Researcher: How does a nanobody grip a surface made largely of loops, where greasy side chains lie among exposed backbone groups that need hydrogen bonds? The target is a peptidase S1 domain-containing protein from Eubacteriales, possibly just one domain of it.

Target sequence: MIGWGTATLGNPSMKKCAFCKYWYDPTCEMIAPSTAGRWKYKMGVKRPCRLKKNVEMKSSISCSNFECKL

Starting nanobody: QVKLQQSGGGLVQPGGSLRLSCAASESISNVNAMGWYRQAPGNQRELVATILRTGKIFYADSVKGRFTISRDNAKNTVYLQMNNLEPGDTAVYYCNLVRGESGLTFREYWGQGTQVTVSS

The two are predicted to dock like this:
């Protein structure tokens, strides 16, 4: 699926690689704010994760080691 | 509990400029995001601009090139410089602050709102 998924501040829905500081997106191009309290992320994108030995991870995958890049 | 005090705003003619300010009751050096939203009657509150702790800035397409968000960490204040204002910019503008909490949760804080009116 190509497009944007959504996430809500203060909700587990934000525990996705797209919002994780270890997932490679140094210019924060794969996320954006939306309406109040809502953020969106680019679905279907794979990028390396530093905590997974740079294995490419989908933007939508959740992880127990998540640390929010916001 | 962070308190946000807004100032600025008012009535201005098309083509004019205004600067909005939003002062926080706590340090903003480590907050995750600050920004501005606006709401016109009959519409939902929409994004205007957001600046992340990293310095990444987002603008709504309708304001790109005309509005500039900035912050002054020493004054705990975020600003919105609005140039070349149009009647469509008329709305109540709200300052927003997002702060991360333990457990990967976030809290949002909102200013009281300030009216911006652009009329000929």
């Amino acid at each position: 699926m190509i497009g944007w998924g959504t996430a809500t501040l203060g909700n587990p829905s934000m525990k996705k690689c797209a919002f994780c500081k270890y997932w490679y997106d140094p210019t924060c191009e794969m996320i954006a704010p939306s309406t109040a309290g809502r953020w969106k992320y680019k679905m279907g994108v794979k990028r390396p994760c530093r905590l997974k030995k740079n294995v490419e991870m989908k933007s939508s995958i959740s992880c127990s080691n998540f640390e929010c890049k916001l | 509990q962070v308190k946000l005090q807004q100032s600025g705003g008012g009535l201005v003619q098309p083509g004019g400029s205004l600067r909005l300010s939003c002062a926080a009751s706590e340090s903003i050096s480590n907050v995750n995001a600050m920004g501005w939203y606006r709401q016109a009657p009959g519409n939902q509150r929409e994004l205007v601009a957001t600046i992340l702790r990293t310095g990444k800035i987002f603008y709504a397409d309708s304001v790109k090139g005309r509005f500039t968000i900035s912050r002054d960490n020493a004054k705990n204040t975020v600003y919105l410089q609005m140039n070349n204002l149009e009647p469509g910019d008329t709305a109540v503008y709200y300052c927003n602050l997002v702060r991360g909490e333990s457990g990967l949760t976030f809290r949002e804080y909102w200013g009281q709102g300030t009216q911006v009116t652009v009329s000929s």

Modeller: It has to match both shape and chemistry. All structures and outcomes here come from prediction, not measurement, and may not reflect real binding. Numbering runs sequentially along each chain, without an antibody scheme.

Researcher: The starting design is the current lead. Its CDR3 residue V98 rests on target L9, and L104 on target K15 and F66. Would V98E with L104I give me a better binder?

Modeller: No, a worse one is predicted, with no reliable pose. Burying a charge against L9 may be costly, but the changes can't be judged separately.

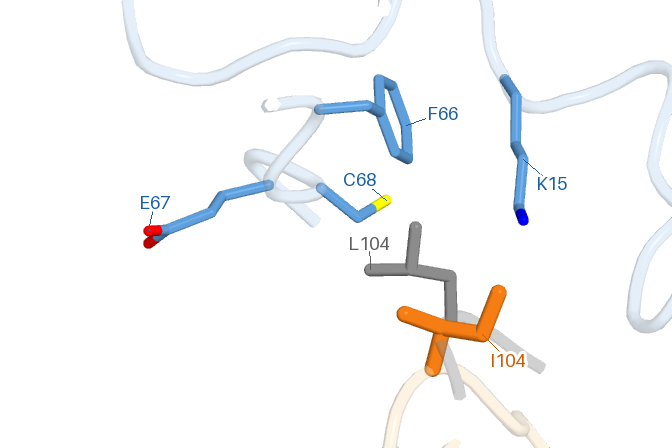
L104I, overlaid on the earlier pose near target K15 and F66, with the old side chain gray, the new orange and target residues blue. In every panel, a dashed line is a polar contact in that particular model; the description keeps to bonds found in a majority of the models.

Researcher: Binder E108, in CDR3, touches target L9 and hydrogen-bonds to the backbone of G37. Could E108W boost binding?

Modeller: No, it is expected to reduce it. The model can't place this mutant confidently, perhaps because the rigid indole is too bulky there.

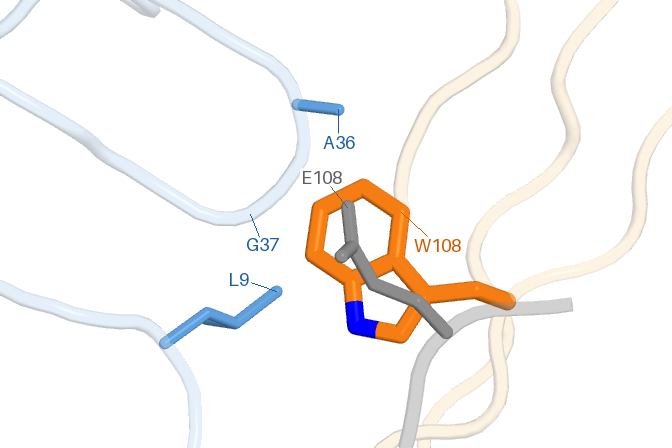
E108W beside target L9, A36 and G37.

Researcher: Suppose that same glutamate becomes leucine. True or false: E108L and the current lead bind about equally?

Modeller: True, as predicted, so the lead stays. Leucine only grazes target L9 and G37, which suggests the lost hydrogen bond is dispensable.

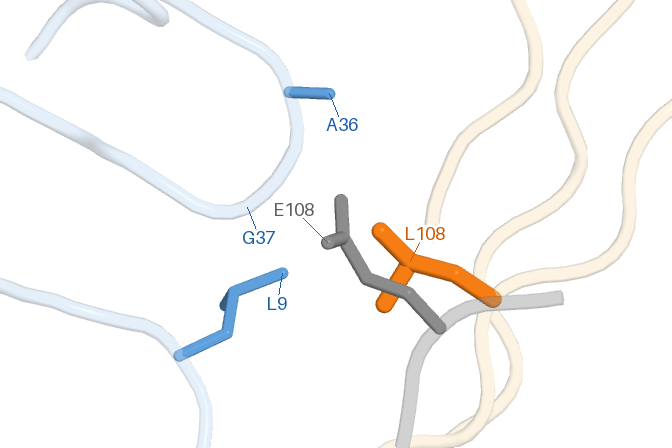
E108L beside target L9, A36 and G37.

Researcher: In CDR2, binder K56 lies against target C28. Up, down or flat for K56W?

Modeller: Predicted binding goes far down, and no trustworthy pose emerges. A large fused ring may not fit where the flexible lysine does.

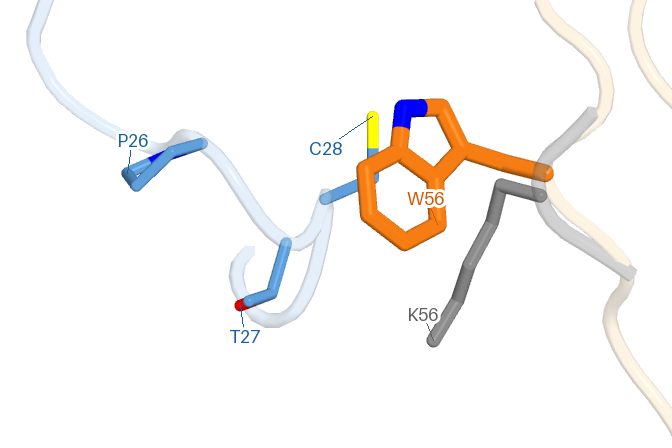
K56W near target P26, T27 and C28.

Researcher: Binder L52 contacts target W39 and L70, and F58 covers I31, A32, P33 and W39. In CDR3, T105 brushes target G10, while F106 meets L9, C68 and L70. Would combining L52G, F58M, T105K and F106W improve the binder?

Modeller: No, it is predicted to be far worse, with no dependable pose. Glycine strips away the side chain covering W39 and L70, a plausible cost, though any of the changes could contribute.

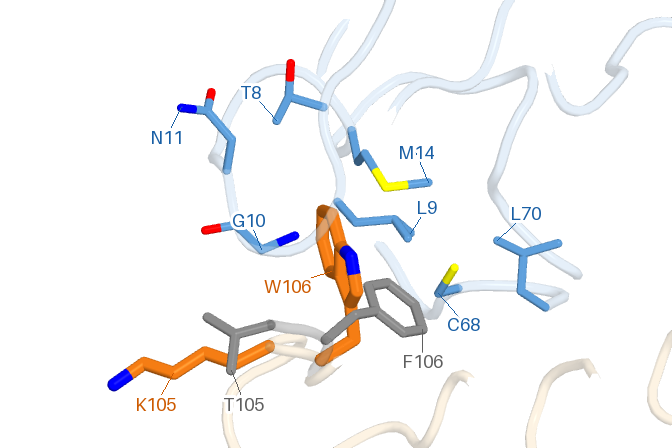
F106W and T105K, overlaid on the earlier pose near target L9, G10, C68 and L70.

Researcher: Back to binder K56, against target C28. Could K56H strengthen binding?

Modeller: No, computed binding stays level, and lysine is kept. Histidine holds the C28 contact and hydrogen-bonds to the backbone of target T27. A smaller, polar ring seems tolerable here.

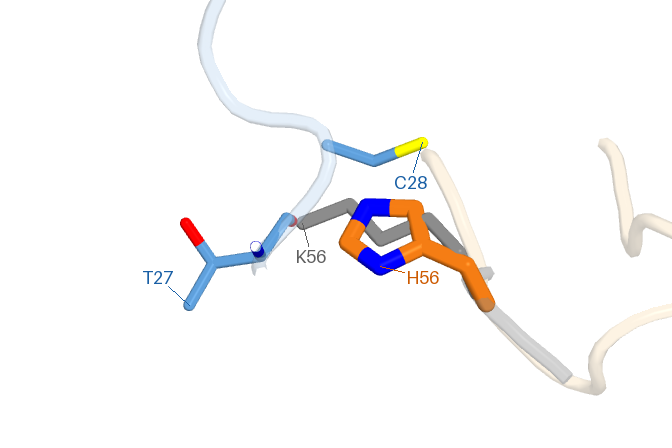
K56H beside target T27 and C28.

Researcher: Binder F106 sits on target L9, C68 and L70, and E108 on L9 and G37. Is it true that F106I with E108Y matches the current lead?

Modeller: False; the mutant is predicted to bind worse, and its placement is uncertain. Tyrosine may crowd position 108 as tryptophan seemed to, or isoleucine may fill phenylalanine's space poorly.

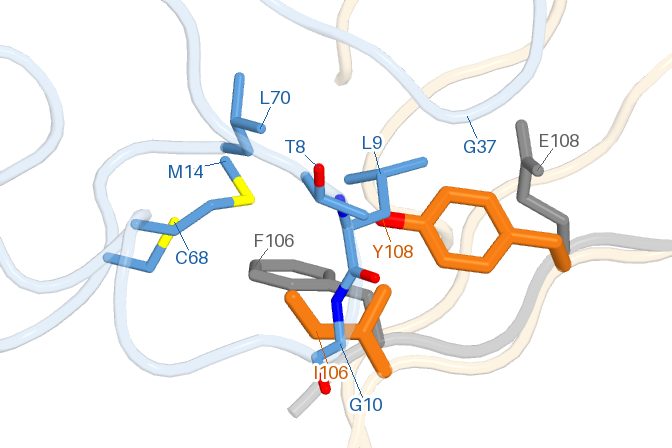
F106I and E108Y, overlaid on the earlier pose near target L9, G37, C68 and L70.

Researcher: Take F106 again, along with binder F58, which covers target I31 to P33 and W39. Which way does F58V with F106M move binding?

Modeller: Flat, by prediction, so neither is adopted. The pose shifts. V58 keeps only target P33, while M106 adds M14, F19 and a backbone hydrogen bond with G10. Binder A33 reaches W39 and K56 bonds to the C28 and I31 backbones, but L104 leaves F66. Gains and losses may cancel.

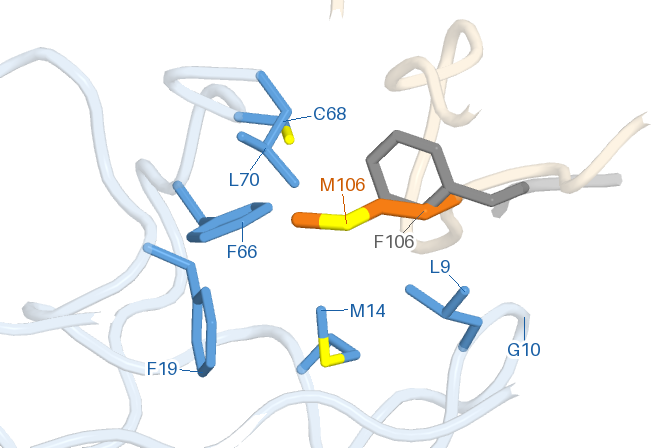
F106M among target L9, G10, M14, F19, C68 and L70.

Researcher: In the current lead, CDR1 residue A33 makes no steady contact. Would A33I give me a better binder?

Modeller: Yes, a far better one is predicted, and it becomes the current lead. Isoleucine packs against target L9, W39 and L70, probably filling a hydrophobic gap that alanine leaves open. Binder L104 gains target G10, while F106 loses C68 and E108 loses both L9 and its G37 hydrogen bond.

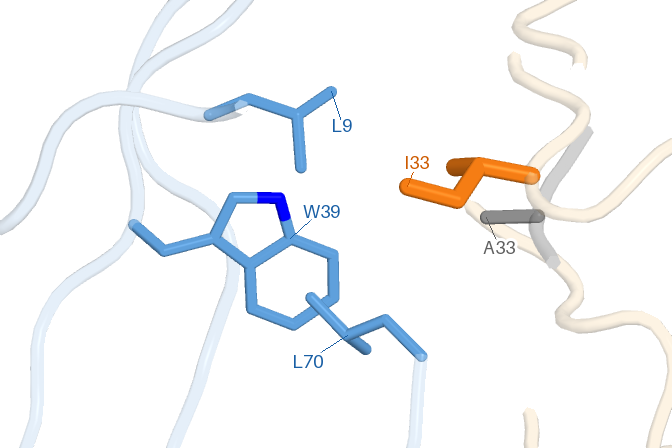
A33I among target L9, W39 and L70.

Researcher: In this lead, CDR2 residue T50 touches target P33. Could T50R boost binding?

Modeller: No, a large drop is expected, with no convincing pose. A long, charged side chain probably suits neither the space nor the nonpolar proline.

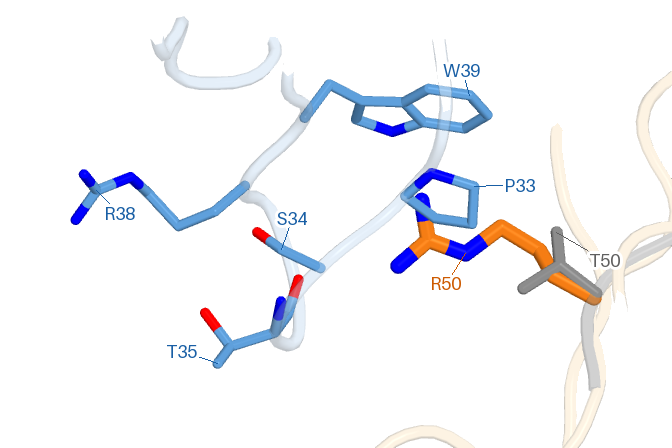
T50R, overlaid on the earlier pose near target P33, R38 and W39.

Researcher: Binder F58 now covers target A32, P33 and W39, and F106 touches L9 and G10. True or false: F58M with F106R binds about as well as the lead?

Modeller: False; predicted binding is far worse. M58 loses A32, and R106 loses G10 but keeps L9 and hydrogen-bonds to the L70 backbone. That bond may not repay placing a charge among greasy residues, though either change could be responsible.

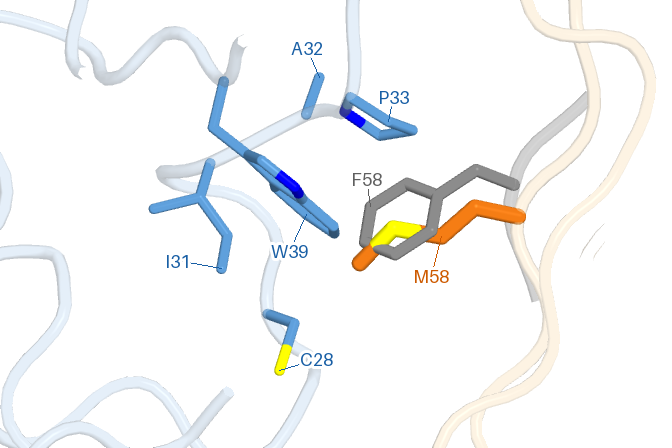
F58M near target A32, P33 and W39.

Researcher: Besides those phenylalanines, binder K56 touches target C28 and bonds to the T27 backbone, and L104 contacts G10, K15 and F66. Up, down or flat for K56I, F58I, L104K and F106L together?

Modeller: Far down in the prediction, without a settled pose. The mutant gives up both rings and a hydrogen bond, and puts a positive charge near target K15. Any of these might matter.

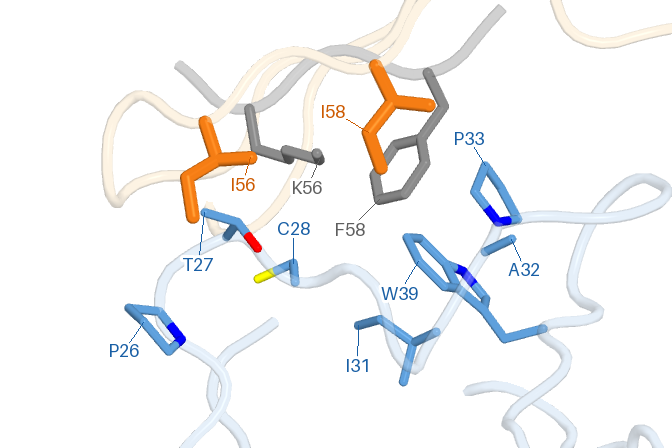
F58I and K56I near target T27, C28, P33 and W39.

Researcher: Binder V98 rests on target L9. Would V98L be an improvement?

Modeller: No, it is predicted to be equivalent, and valine stays. Leucine only skims L9. Binder L104 gains a backbone hydrogen bond with target G10 as F106 loses its contact there, so the extra length seems to buy nothing.

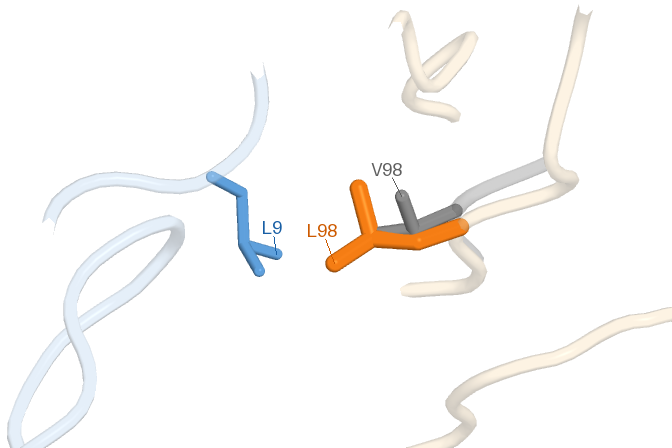
V98L beside target L9.

Researcher: Binder T50 touches target P33, F58 covers A32, P33 and W39, L104 meets G10, K15 and F66, and F106 meets L9 and G10. Could T50W, F58W, L104I and F106R together strengthen binding?

Modeller: No, they are expected to weaken it greatly. Yet contacts spread: W50 adds target W39, W58 adds C28 and I31, I104 adds N11 and P12, and R106 adds C68 and a bond to the L70 backbone. Those contacts don't explain the drop. F106R appears in another much weaker mutant, making it a suspect, but it is never tested alone.

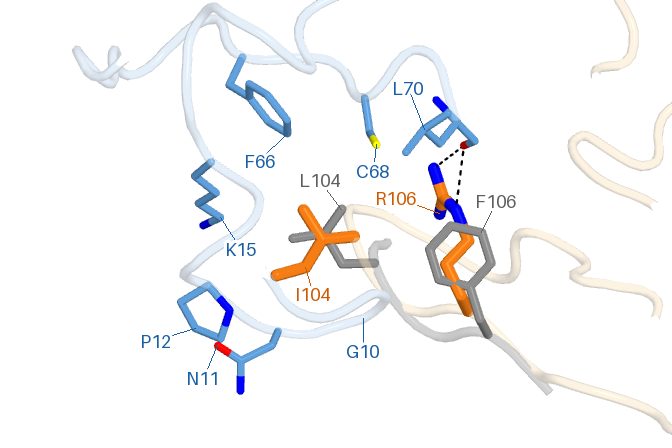
L104I and F106R near target G10, K15, F66, C68 and L70.

Researcher: Binder T50 sits on target P33, while E108 now lacks a steady partner. Is it true that T50V with E108M binds about like the lead?

Modeller: False; it is predicted to bind better and becomes the current lead. V50 keeps P33, and M108 reaches target A36. Valine resembles threonine with a methyl replacing the hydroxyl, and methionine is flexible and uncharged. Both plausibly suit these nonpolar partners, but the credit can't be divided.

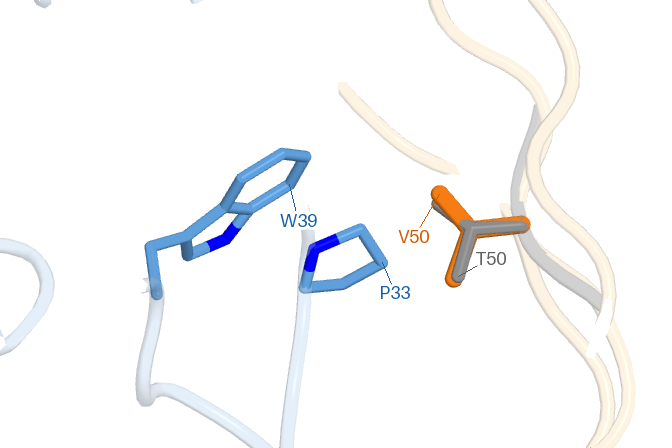
T50V beside target P33 and W39.

Researcher: Binder I57, in CDR2, has no steady contact. Up, down or flat for I57R?

Modeller: Flat, as modelled, so the lead is unchanged. Arginine finds no partner either and probably faces solvent. Elsewhere, binder L104 gains a backbone hydrogen bond with target G10.

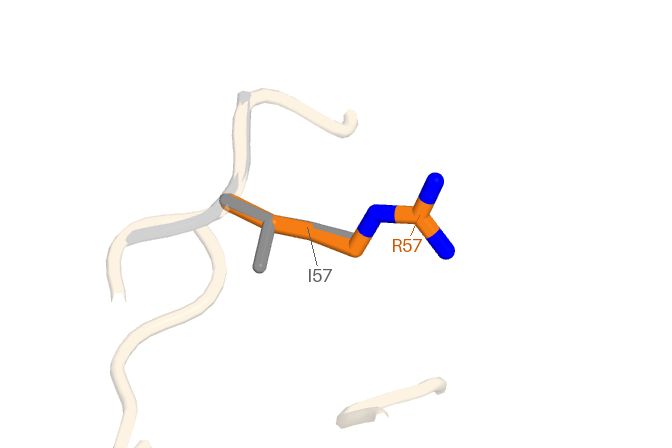
I57R, with no target residue close enough to draw.

Researcher: Binder V50 touches target P33, L52 contacts W39 and L70, K56 engages T27 and C28, and V98 grazes L9. Would V50F, L52A, K56Q and V98Y make a better binder?

Modeller: No, a far worse one is predicted, and the pose is unreliable. The new rings may crowd the interface while alanine uncovers W39 and L70, but no cause is isolated.

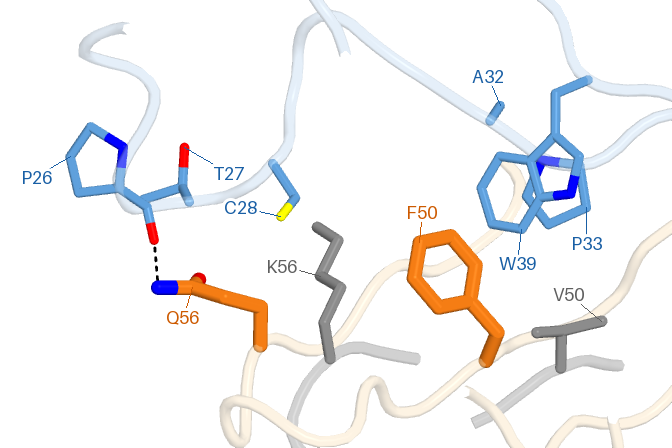
K56Q and V50F near target T27, C28, P33 and W39.

Researcher: Binder F58 lies over target I31 to P33 and W39, and F106 over L9 and G10. Could F58E with F106E boost binding?

Modeller: No, predicted binding falls sharply, with no credible pose. Carboxylates would probably have to shed water against these nonpolar patches with little in return.

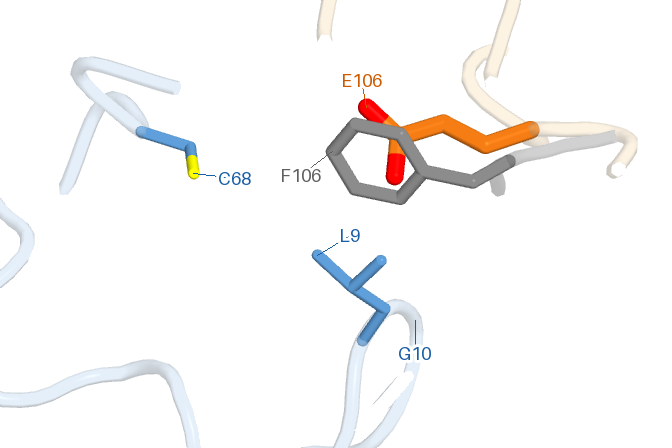
F106E, overlaid on the earlier pose near target L9, G10 and C68.

Researcher: Binder K56 touches target C28 and bonds to the T27 backbone. T54 and I57 in CDR2, and E101 in CDR3, make no steady contact. True or false: T54I, K56R, I57R and E101Y together bind about like the lead?

Modeller: False; the mutant is predicted to bind better and becomes the current lead. I54 packs against target T27 and C28, and R56 hydrogen-bonds to both their backbones. Binder L52 also gains C28, L104 gains C68 and F106 gains M14. R57 and Y101 have no steady partners, and I57R alone made no difference, so positions 54 and 56 are the likeliest contributors, though neither is isolated.

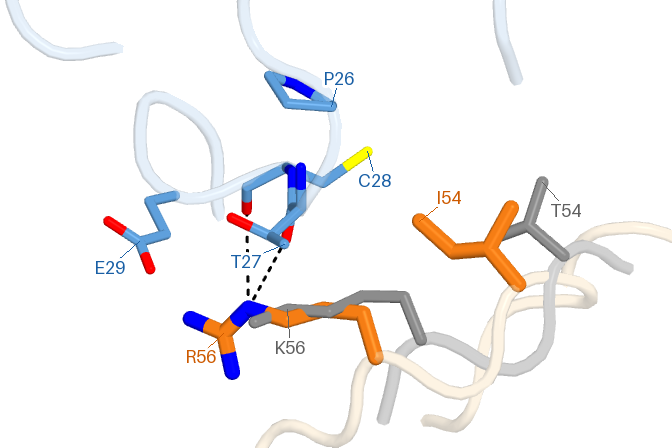
K56R and T54I beside target T27 and C28.

Researcher: Which design comes out best overall?

Modeller: That one, carrying A33I, T50V, T54I, K56R, I57R, E101Y and E108M. Its modelled interface is confident, and its predicted binding is far better than the starting design's.

Final nanobody: QVKLQQSGGGLVQPGGSLRLSCAASESISNVNIMGWYRQAPGNQRELVAVILRIGRRFYADSVKGRFTISRDNAKNTVYLQMNNLEPGDTAVYYCNLVRGYSGLTFRMYWGQGTQVTVSS

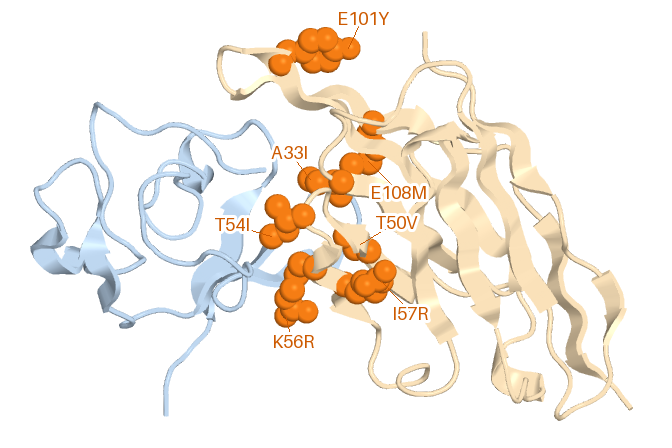
The final complex, with the target pale blue, the binder pale orange and side chains that differ from the start as orange spheres.

Researcher: So what does this target want from a binder?

Modeller: The predictions favor well-fitted hydrophobic cover of target W39 and L70. Isoleucine at binder position 33 is the clearest gain, with L52 alongside. Binder F58 spans target I31 to P33 and W39, while V50 and framework L47 meet P33. Binder L104 and F106 cover the patch around target L9, G10 and M14, and M108 joins framework Y37 and W110 at target A36. The phenylalanines are sensible to keep, although valine at 58 with methionine at 106 holds level in a shifted pose.

Polar groups seem best placed against exposed backbone: binder R56 at target T27 and C28, with I54 packing beside it, and binder N32 at target K69.

The predictions disfavor tryptophan at binder positions 56 and 108, and arginine at 50. Less certainly, because those changes come in groups, they argue against shrinking L52 or putting charges at 58, 98, 104 and 106. Extra contacts alone don't guarantee better predicted binding.